# Binding along a strand edge of a Streptomyces 3-oxoacyl-ACP synthase III family protein

An exposed strand edge poses a twofold chemical problem: its backbone needs hydrogen-bond partners, while the side chains around it must be fitted without disturbing that pairing. Here the edge belonged to a 3-oxoacyl-ACP synthase III family protein from Streptomyces, and the binder was a 63-residue miniprotein. Every structure and binding outcome below was computed by a predictive model, and none was measured.

Target sequence: MNGKKVAAYFHDVFPRIVEELIQLSGLPLNEIDLVIPHQANPRMLRALSLELGISASQLVVTADTFGNTGAASIPMAFHVAREQGRLHPESTVLRAAVGAGMSWAGTLQRWL

Starting binder: MIIYIRRNDLVFVGPIVLDPSLSREERKAEITRFLRAMLGEDVRVRVELDEDGNIARVEVEDN

Predicted structure:
């Protein structure tokens, strides 16, 4: 039950994180090179991303690579994307995380 | 809220929404936890809050 609550919460919050980062940065969605969400259900992540206009080339999902257990974290997903040659100097990387309670956070980073 | 984080001349822009019931020290700890959860457990994070308990500055450094 707790895992389902976290996944449902992230589903509701992820679009807000993306929209707020676009508004705050002035960087349009299509200029963000990588989007690395909290590594939840990969089918849900892909479907939600598609609805938001996030392409498969932008999205990083590692559950397909590592299976369904504990290894899927945002730093690990970043590492996987780098190993796959998806990260270059000046790449822009959006990250989205949720915490306990009503807490959530996102970052937008230009990688050098 | 925009948070500028410099790391190898990188600029970070991040909204961080926190539970409003958190104390000043709990807010700093939670911000640190989020940044480590996103950027890696080995990053060093320094958080400054303004008079109202809102984020004034966040610095992130590699180890």
């Amino acid at each position: 039950m707790n895992g389902k609550k976290v996944a449902a919460y992230f589903h509701d919050v992820f679009p807000r994180i993306v929209e707020e980062l676009i508004q705050l940065s002035g960087l349009p969605l299509n200029e963000i090179d990588l989007v690395i969400p909290h590594q939840a259900n990969p089918r849900m992540l892909r479907a939600l991303s598609l609805e938001l206009g996030i392409s498969a080339s932008q999205l990083v999902v590692t559950a397909d690579t590592f299976g369904n257990t504990g290894a899927a974290s945002i730093p690990m997903a970043f590492h996987v994307a780098r190993e796959q040659g998806r990260l270059h100097p000046e790449s822009t990387v959006l990250r989205a995380a949720v915490g306990a309670g009503m807490s959530w956070a996102g970052t937008l980073q230009r990688w050098l | 809220m925009i948070i500028y984080i410099r790391r190898n001349d990188l600029v970070f822009v991040g909204p961080i929404v926190l539970d409003p019931s958190l104390s000043r020290e709990e807010r700093k700890a939670e911000i640190t936890r989020f940044l480590r959860a996103m950027l890696g457990e080995d990053v060093r994070v320094r958080v400054e809050l303004d008079e109202d308990g809102n984020i004034a500055r966040v610095e992130v450094e590699d180890n």

The binder's second strand ran beside the target's Trp104 and Gly106, and its helix covered the adjoining sheet. Each round was compared with the baseline, the best design so far. Mutated residues always belong to the binder, and the partners they touched to the target.

## Round 1: valine in place of Pro15

Pro15, in the second strand, touched Glu20 and Trp104 and made a backbone hydrogen bond with Gly106. The mutation was predicted to boost binding and became the baseline. Valine kept that bond and lay against Leu21 and Trp104, while the binder's Val11 gained a backbone bond with Arg110. Valine's preference for strands probably made the pairing more regular.

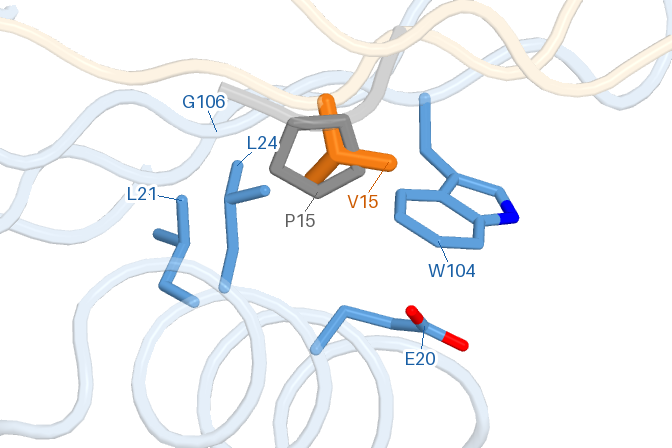
Valine in place of Pro15 near Leu21 and Trp104, with the old side chain gray, the new one orange and target residues blue. The close-ups each come from a single predicted structure, whose polar contacts are dashed; the text counts only contacts that most of the models share.

## Round 2: asparagine in place of Val17

Val17, further along the strand, rested on Trp104 and paired with its backbone. The variant ranked higher and was carried forward. Asparagine preserved both interactions, and contacts elsewhere came and went, leaving no obvious explanation.

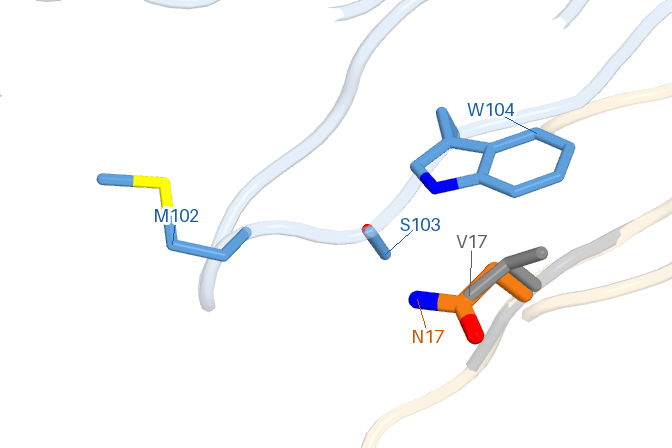
Asparagine in place of Val17, beside Met102, Ser103 and Trp104.

## Round 3: asparagine in place of Asp9, tyrosine in place of Val13, methionine in place of Ile16

Asp9, in a loop, had no lasting partner. Val13 touched Leu24 and paired with Leu108, and Ile16 met Ala105. The combination was superior by the score, and all three mutations were kept. Tyrosine additionally reached Ser25, while the other positions gained nothing. Broader coverage of the target's helix may have helped, although no mutation was tested alone.

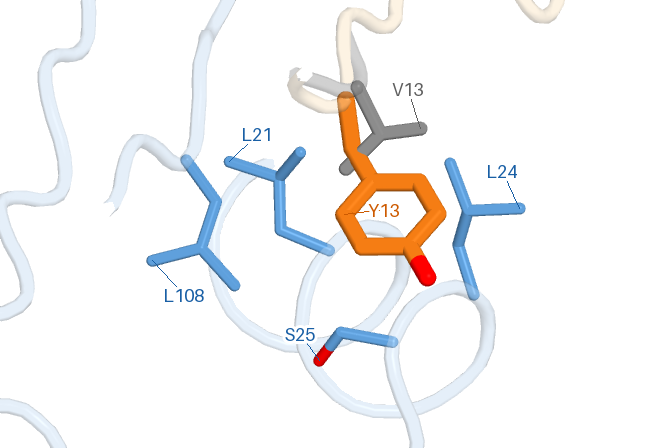
Tyrosine in place of Val13, near Leu24, Ser25 and Leu108.

## Round 4: histidine in place of Ile5, leucine in place of Phe34, valine in place of Glu41

Ile5 grazed Thr107 and Glu41 grazed Ala71, whereas the helix residue Phe34 covered Ala97 to Gly99 and Ser103 to Ala105. The set was predicted to be tolerated, without displacing the baseline. Leucine retained only Ala105, the other two had no steady partners, and the binder's Glu30 reached Ser103. The contacts did not explain why so much lost packing cost so little.

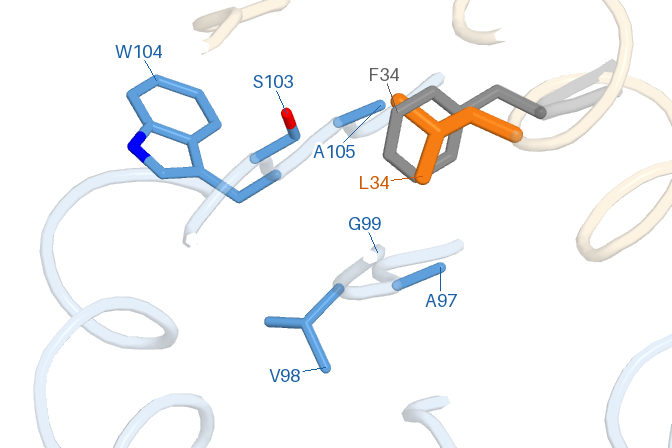
Leucine in place of Phe34, over Ala97, Gly99 and Ala105.

## Round 5: glutamine in place of Val15, glutamate in place of Phe34, tyrosine in place of Gly40

Val15 sat among Glu20, Leu21, Trp104 and Gly106, Phe34 covered the sheet, and Gly40 brushed Pro75. The changes were predicted to be severely damaging and were discarded. The model could no longer place the binder reliably. Burying polar or charged groups on two largely nonpolar patches was a plausible cause, though the tyrosine could have contributed.

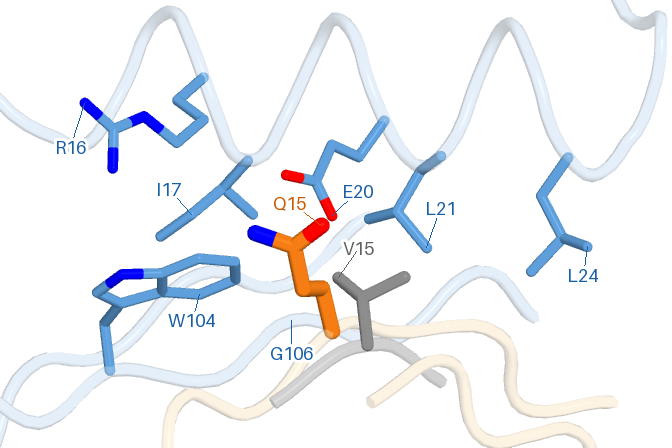
Glutamine in place of Val15, laid onto the earlier pose near Leu21 and Trp104.

## Round 6: valine in place of Gly14

Gly14, in mid-strand, only skimmed Leu21, Leu24, Gly106 and Thr107. The variant ranked level with the baseline, which stood. Valine settled on Thr107, but the binder's Phe12 left that residue, so the exchange may have cancelled out.

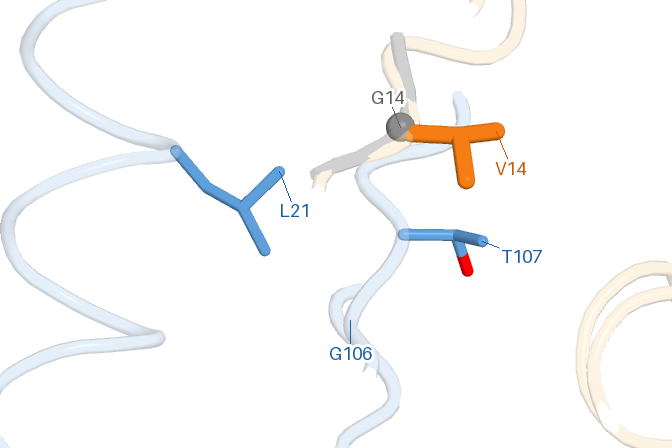
Valine in place of Gly14, near Gly106 and Thr107.

## Round 7: leucine in place of Phe12, isoleucine in place of Tyr13, methionine in place of Gly40

Phe12 spanned Thr107 to Gln109, Tyr13 touched Leu24 and Ser25, and Gly40 lay near Pro75. This design was less likely to bind, by the model, and was dropped. Leucine reached only Thr107, isoleucine kept tyrosine's partners, and methionine found none. Losing two aromatic rings may have thinned the packing.

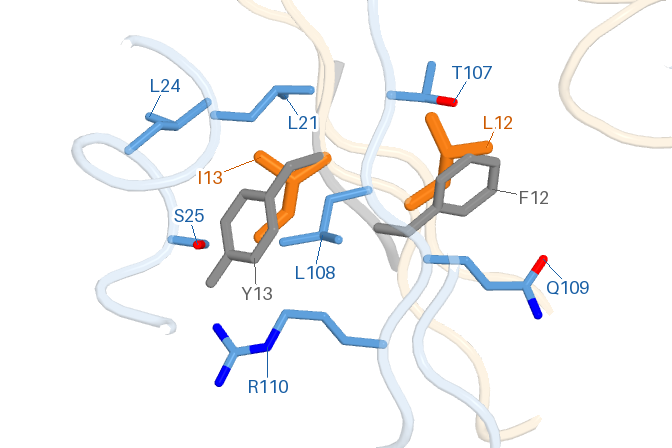
Leucine in place of Phe12 and isoleucine in place of Tyr13, near Leu24 and Thr107 to Gln109.

## Round 8: histidine in place of Val15, isoleucine in place of Met16, valine in place of Asn17

Val15's partners included Leu21, Met16 touched Ala105, and Asn17 by now hydrogen-bonded to the Met102 backbone as well as to Trp104. The trio ranked far lower and was abandoned. Histidine missed Leu21, valine lacked the Met102 bond, and isoleucine still met Ala105. A polar ring at 15 and the reversal of round 2 were both plausible causes.

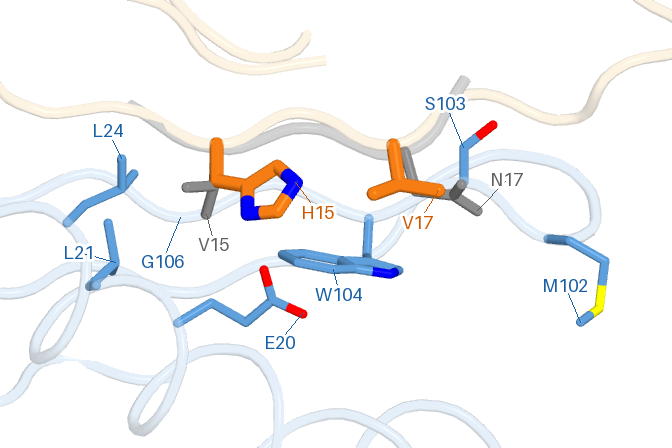
Histidine in place of Val15 and valine in place of Asn17, near Leu21, Met102 and Trp104.

## Round 9: serine in place of Ile5, phenylalanine in place of Tyr13, glutamate in place of Gly14

Ile5 and Gly14 made only glancing contacts, while Tyr13 leaned on Leu24 and Ser25. The mutations were predicted to diminish binding, so the baseline remained. Phenylalanine kept those partners, serine had none, and glutamate scarcely touched the target. An unpaired charge near the interface, or a binder destabilized by serine, might have been responsible.

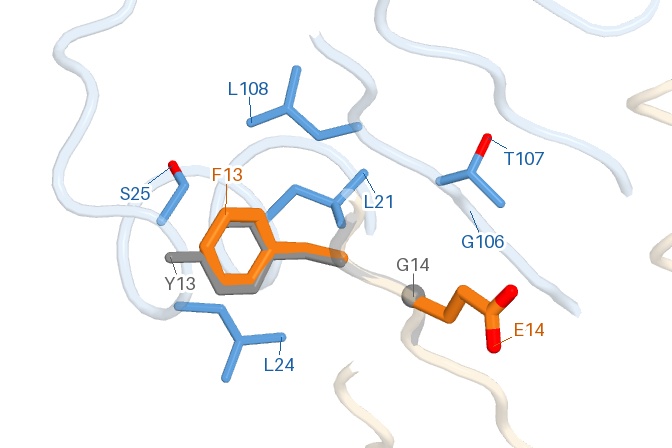
Phenylalanine in place of Tyr13 and glutamate in place of Gly14, near Leu24 and Thr107.

## Round 10: leucine in place of Val11

Val11, early in the second strand, had no steady partner. The prediction was essentially unchanged, and the mutation was not adopted. Leucine likewise stayed clear of the target.

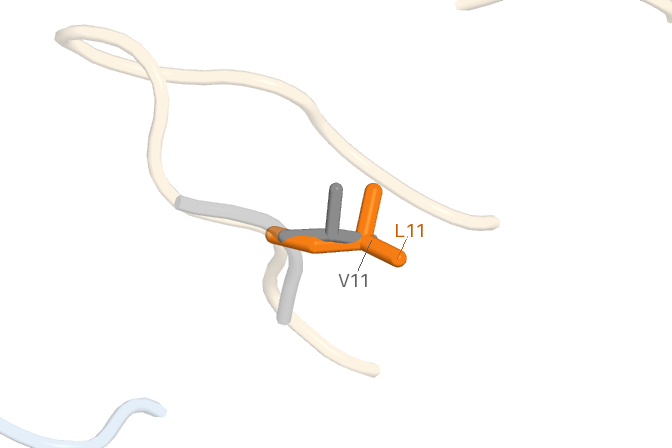
Leucine in place of Val11, with no target residue close enough to be drawn.

## Round 11: leucine in place of Val11, valine in place of Gly14, glutamate in place of Ala37

Val11 lacked a partner, Gly14 skimmed Thr107 and its surroundings, and the helix residue Ala37 barely reached Ala71, Ile74 and Pro75. Together the mutations were predicted to be advantageous and formed the new baseline. Leucine touched Leu112 and paired with Arg110, valine met Thr107, and glutamate lay on Ile74 and Pro75. The binder's Asn9 also paired with Leu112. Since the first two mutations had been neutral singly, the gain probably came from glutamate's longer reach or from the combination.

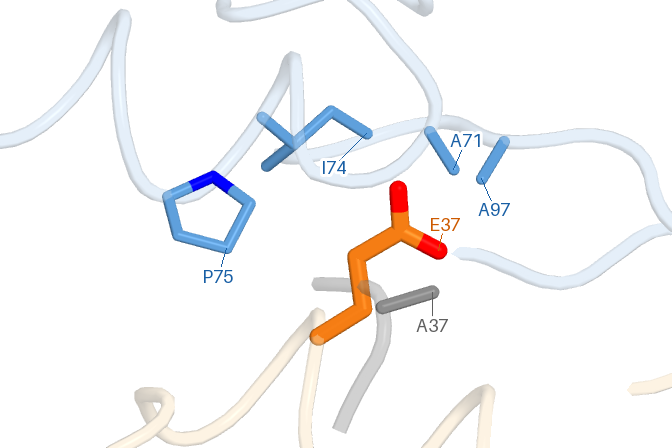
Glutamate in place of Ala37, near Ile74 and Pro75.

## Round 12: glycine in place of Val14, tyrosine in place of Val15, alanine in place of Glu37

Val14 touched Thr107, Val15 sat against Leu21 and Trp104, and Glu37 covered Ile74 and Pro75. The variant was inferior by the score and was set aside. Tyrosine extended to the target's Ile17 and Glu20, but both smaller residues made only faint contact. Undoing part of round 11 may have outweighed that reach, or the ring may have fitted poorly.

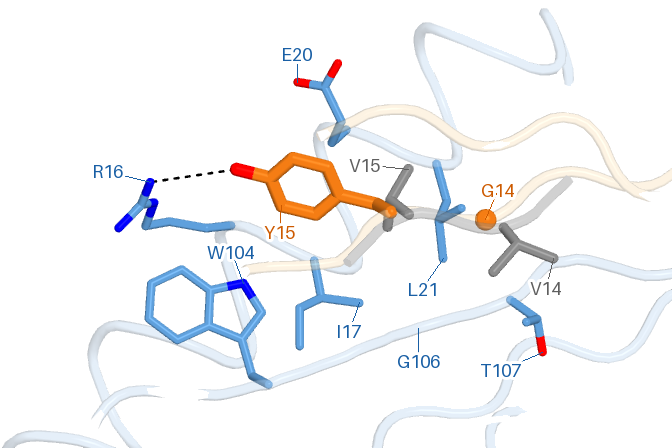
Glycine in place of Val14 and tyrosine in place of Val15, near Leu21, Trp104 and Thr107.

## Round 13: glutamine in place of Glu37

Glu37 rested on Ile74 and Pro75. Predicted binding hardly moved, and glutamate stayed. Glutamine shifted to Ala71, suggesting that the negative charge was dispensable.

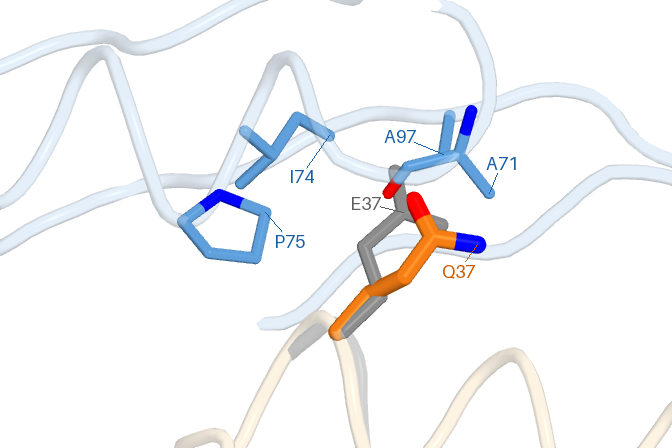
Glutamine in place of Glu37, near Ala71, Ile74 and Pro75.

## Round 14: tyrosine in place of Phe12

Phe12 now touched only Gln109. The mutation was predicted to be tolerated but was not retained. Tyrosine kept the same partner, its hydroxyl apparently adding nothing.

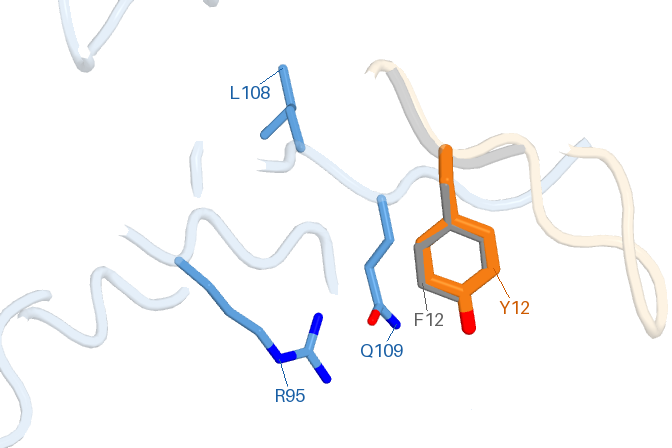
Tyrosine in place of Phe12, near Gln109.

## Round 15: isoleucine in place of Tyr4, valine in place of Leu10, tyrosine in place of Phe12

Tyr4, in the first strand, touched Leu24, while Leu10 met Trp111 and Phe12 met Gln109. The design ranked about equal, leaving the baseline intact. Isoleucine nearly lost Leu24 and the others kept their partners, so the contact from position 4 seemed to matter little.

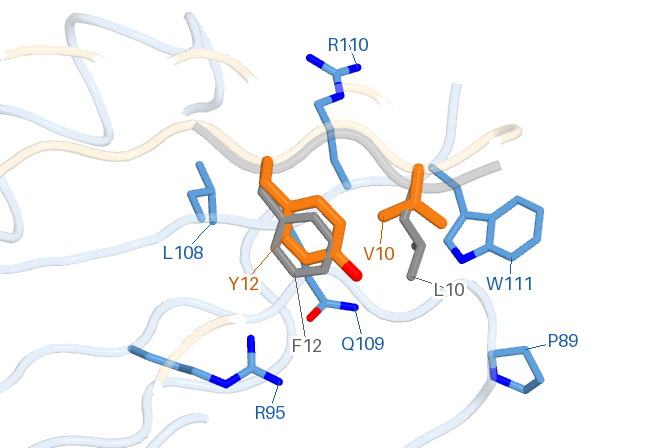
Valine in place of Leu10 and tyrosine in place of Phe12, near Gln109 and Trp111.

## Round 16: isoleucine in place of Met16

Met16 lay against Ala105. By the model, the variant was about as likely to bind, and methionine remained. Isoleucine made the same contact, suggesting that the changes at 15 or 17 had caused the loss in round 8.

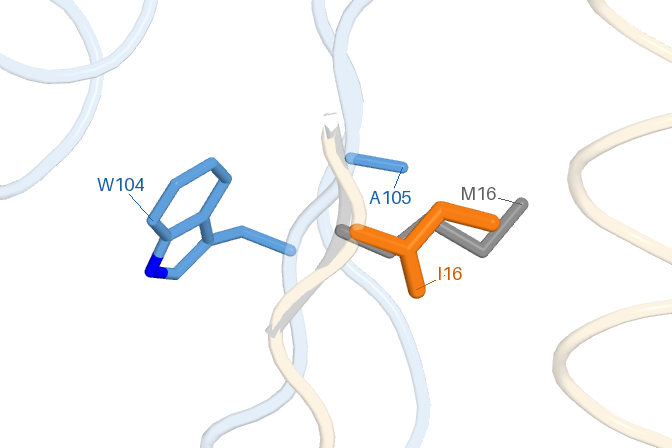
Isoleucine in place of Met16, beside Trp104 and Ala105.

## Round 17: phenylalanine in place of Asn9, glutamine in place of Val15, tryptophan in place of Asn17

Asn9 touched Trp111, and the three residues paired with the backbones of Leu112, Gly106 and Trp104, respectively. The mutations were predicted to diminish binding sharply and were rejected. The binder shifted: position 9 now paired with Arg110 and position 15 with Trp104, while tryptophan barely reached the target. The strand had apparently slipped by two residues, a change that could not be assigned to one mutation.

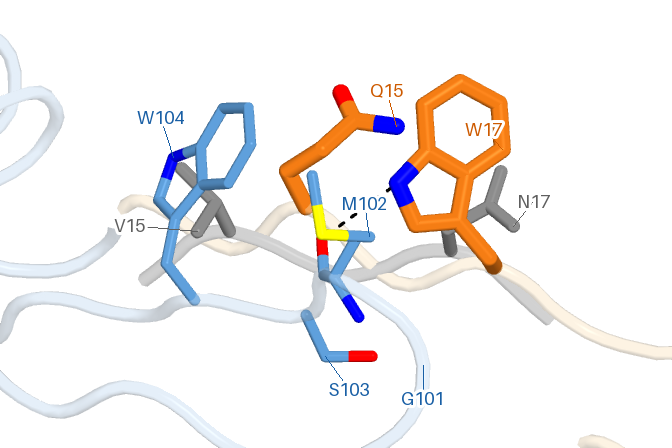
Glutamine in place of Val15 and tryptophan in place of Asn17 near Ser103 and Trp104, with the old binder laid onto the new pose.

## What the target wants from a binder

The best design came from round 11. It ranked far higher than the start, and its interface was predicted with confidence.

Final binder: MIIYIRRNNLLFYVVMNLDPSLSREERKAEITRFLREMLGEDVRVRVELDEDGNIARVEVEDN

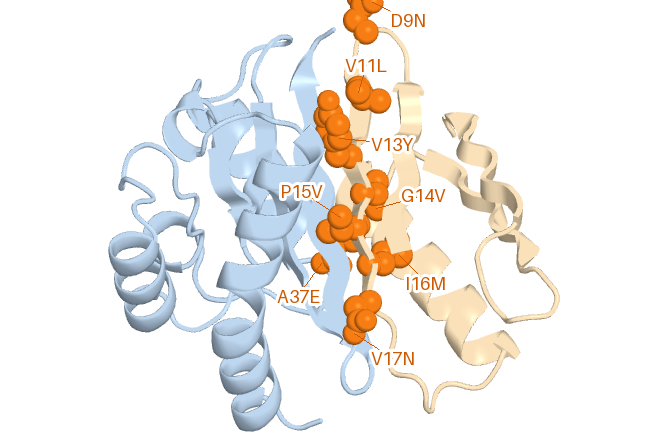
The final complex, with the target pale blue, the binder pale orange and side chains that differ from the start as orange spheres.

The predictions favored a long paired strand, with binder positions 9, 11, 13, 15 and 17 hydrogen-bonded to the backbones of the target's Leu112, Arg110, Leu108, Gly106 and Trp104. The clearest individual preferences were compact, nonpolar valine at 15 and small, polar asparagine at 17. Tyrosine at 13 covered the target's Leu24 and Ser25, either phenylalanine or tyrosine suited 12, and methionine or isoleucine suited 16. Leucine at 11 and valine at 14 were favored only in combination with glutamate at 37, for which glutamine served about equally. On the binder's helix, Phe34 and Met38 covered the target's sheet, although a variant with leucine at 34 was tolerated.

The predictions disfavored designs with polar or bulky residues at 15, tryptophan at 17, glutamate at 14 or 34, or both rings removed from 12 and 13. Each of these was tested alongside other mutations, so the individual warnings remain inferences.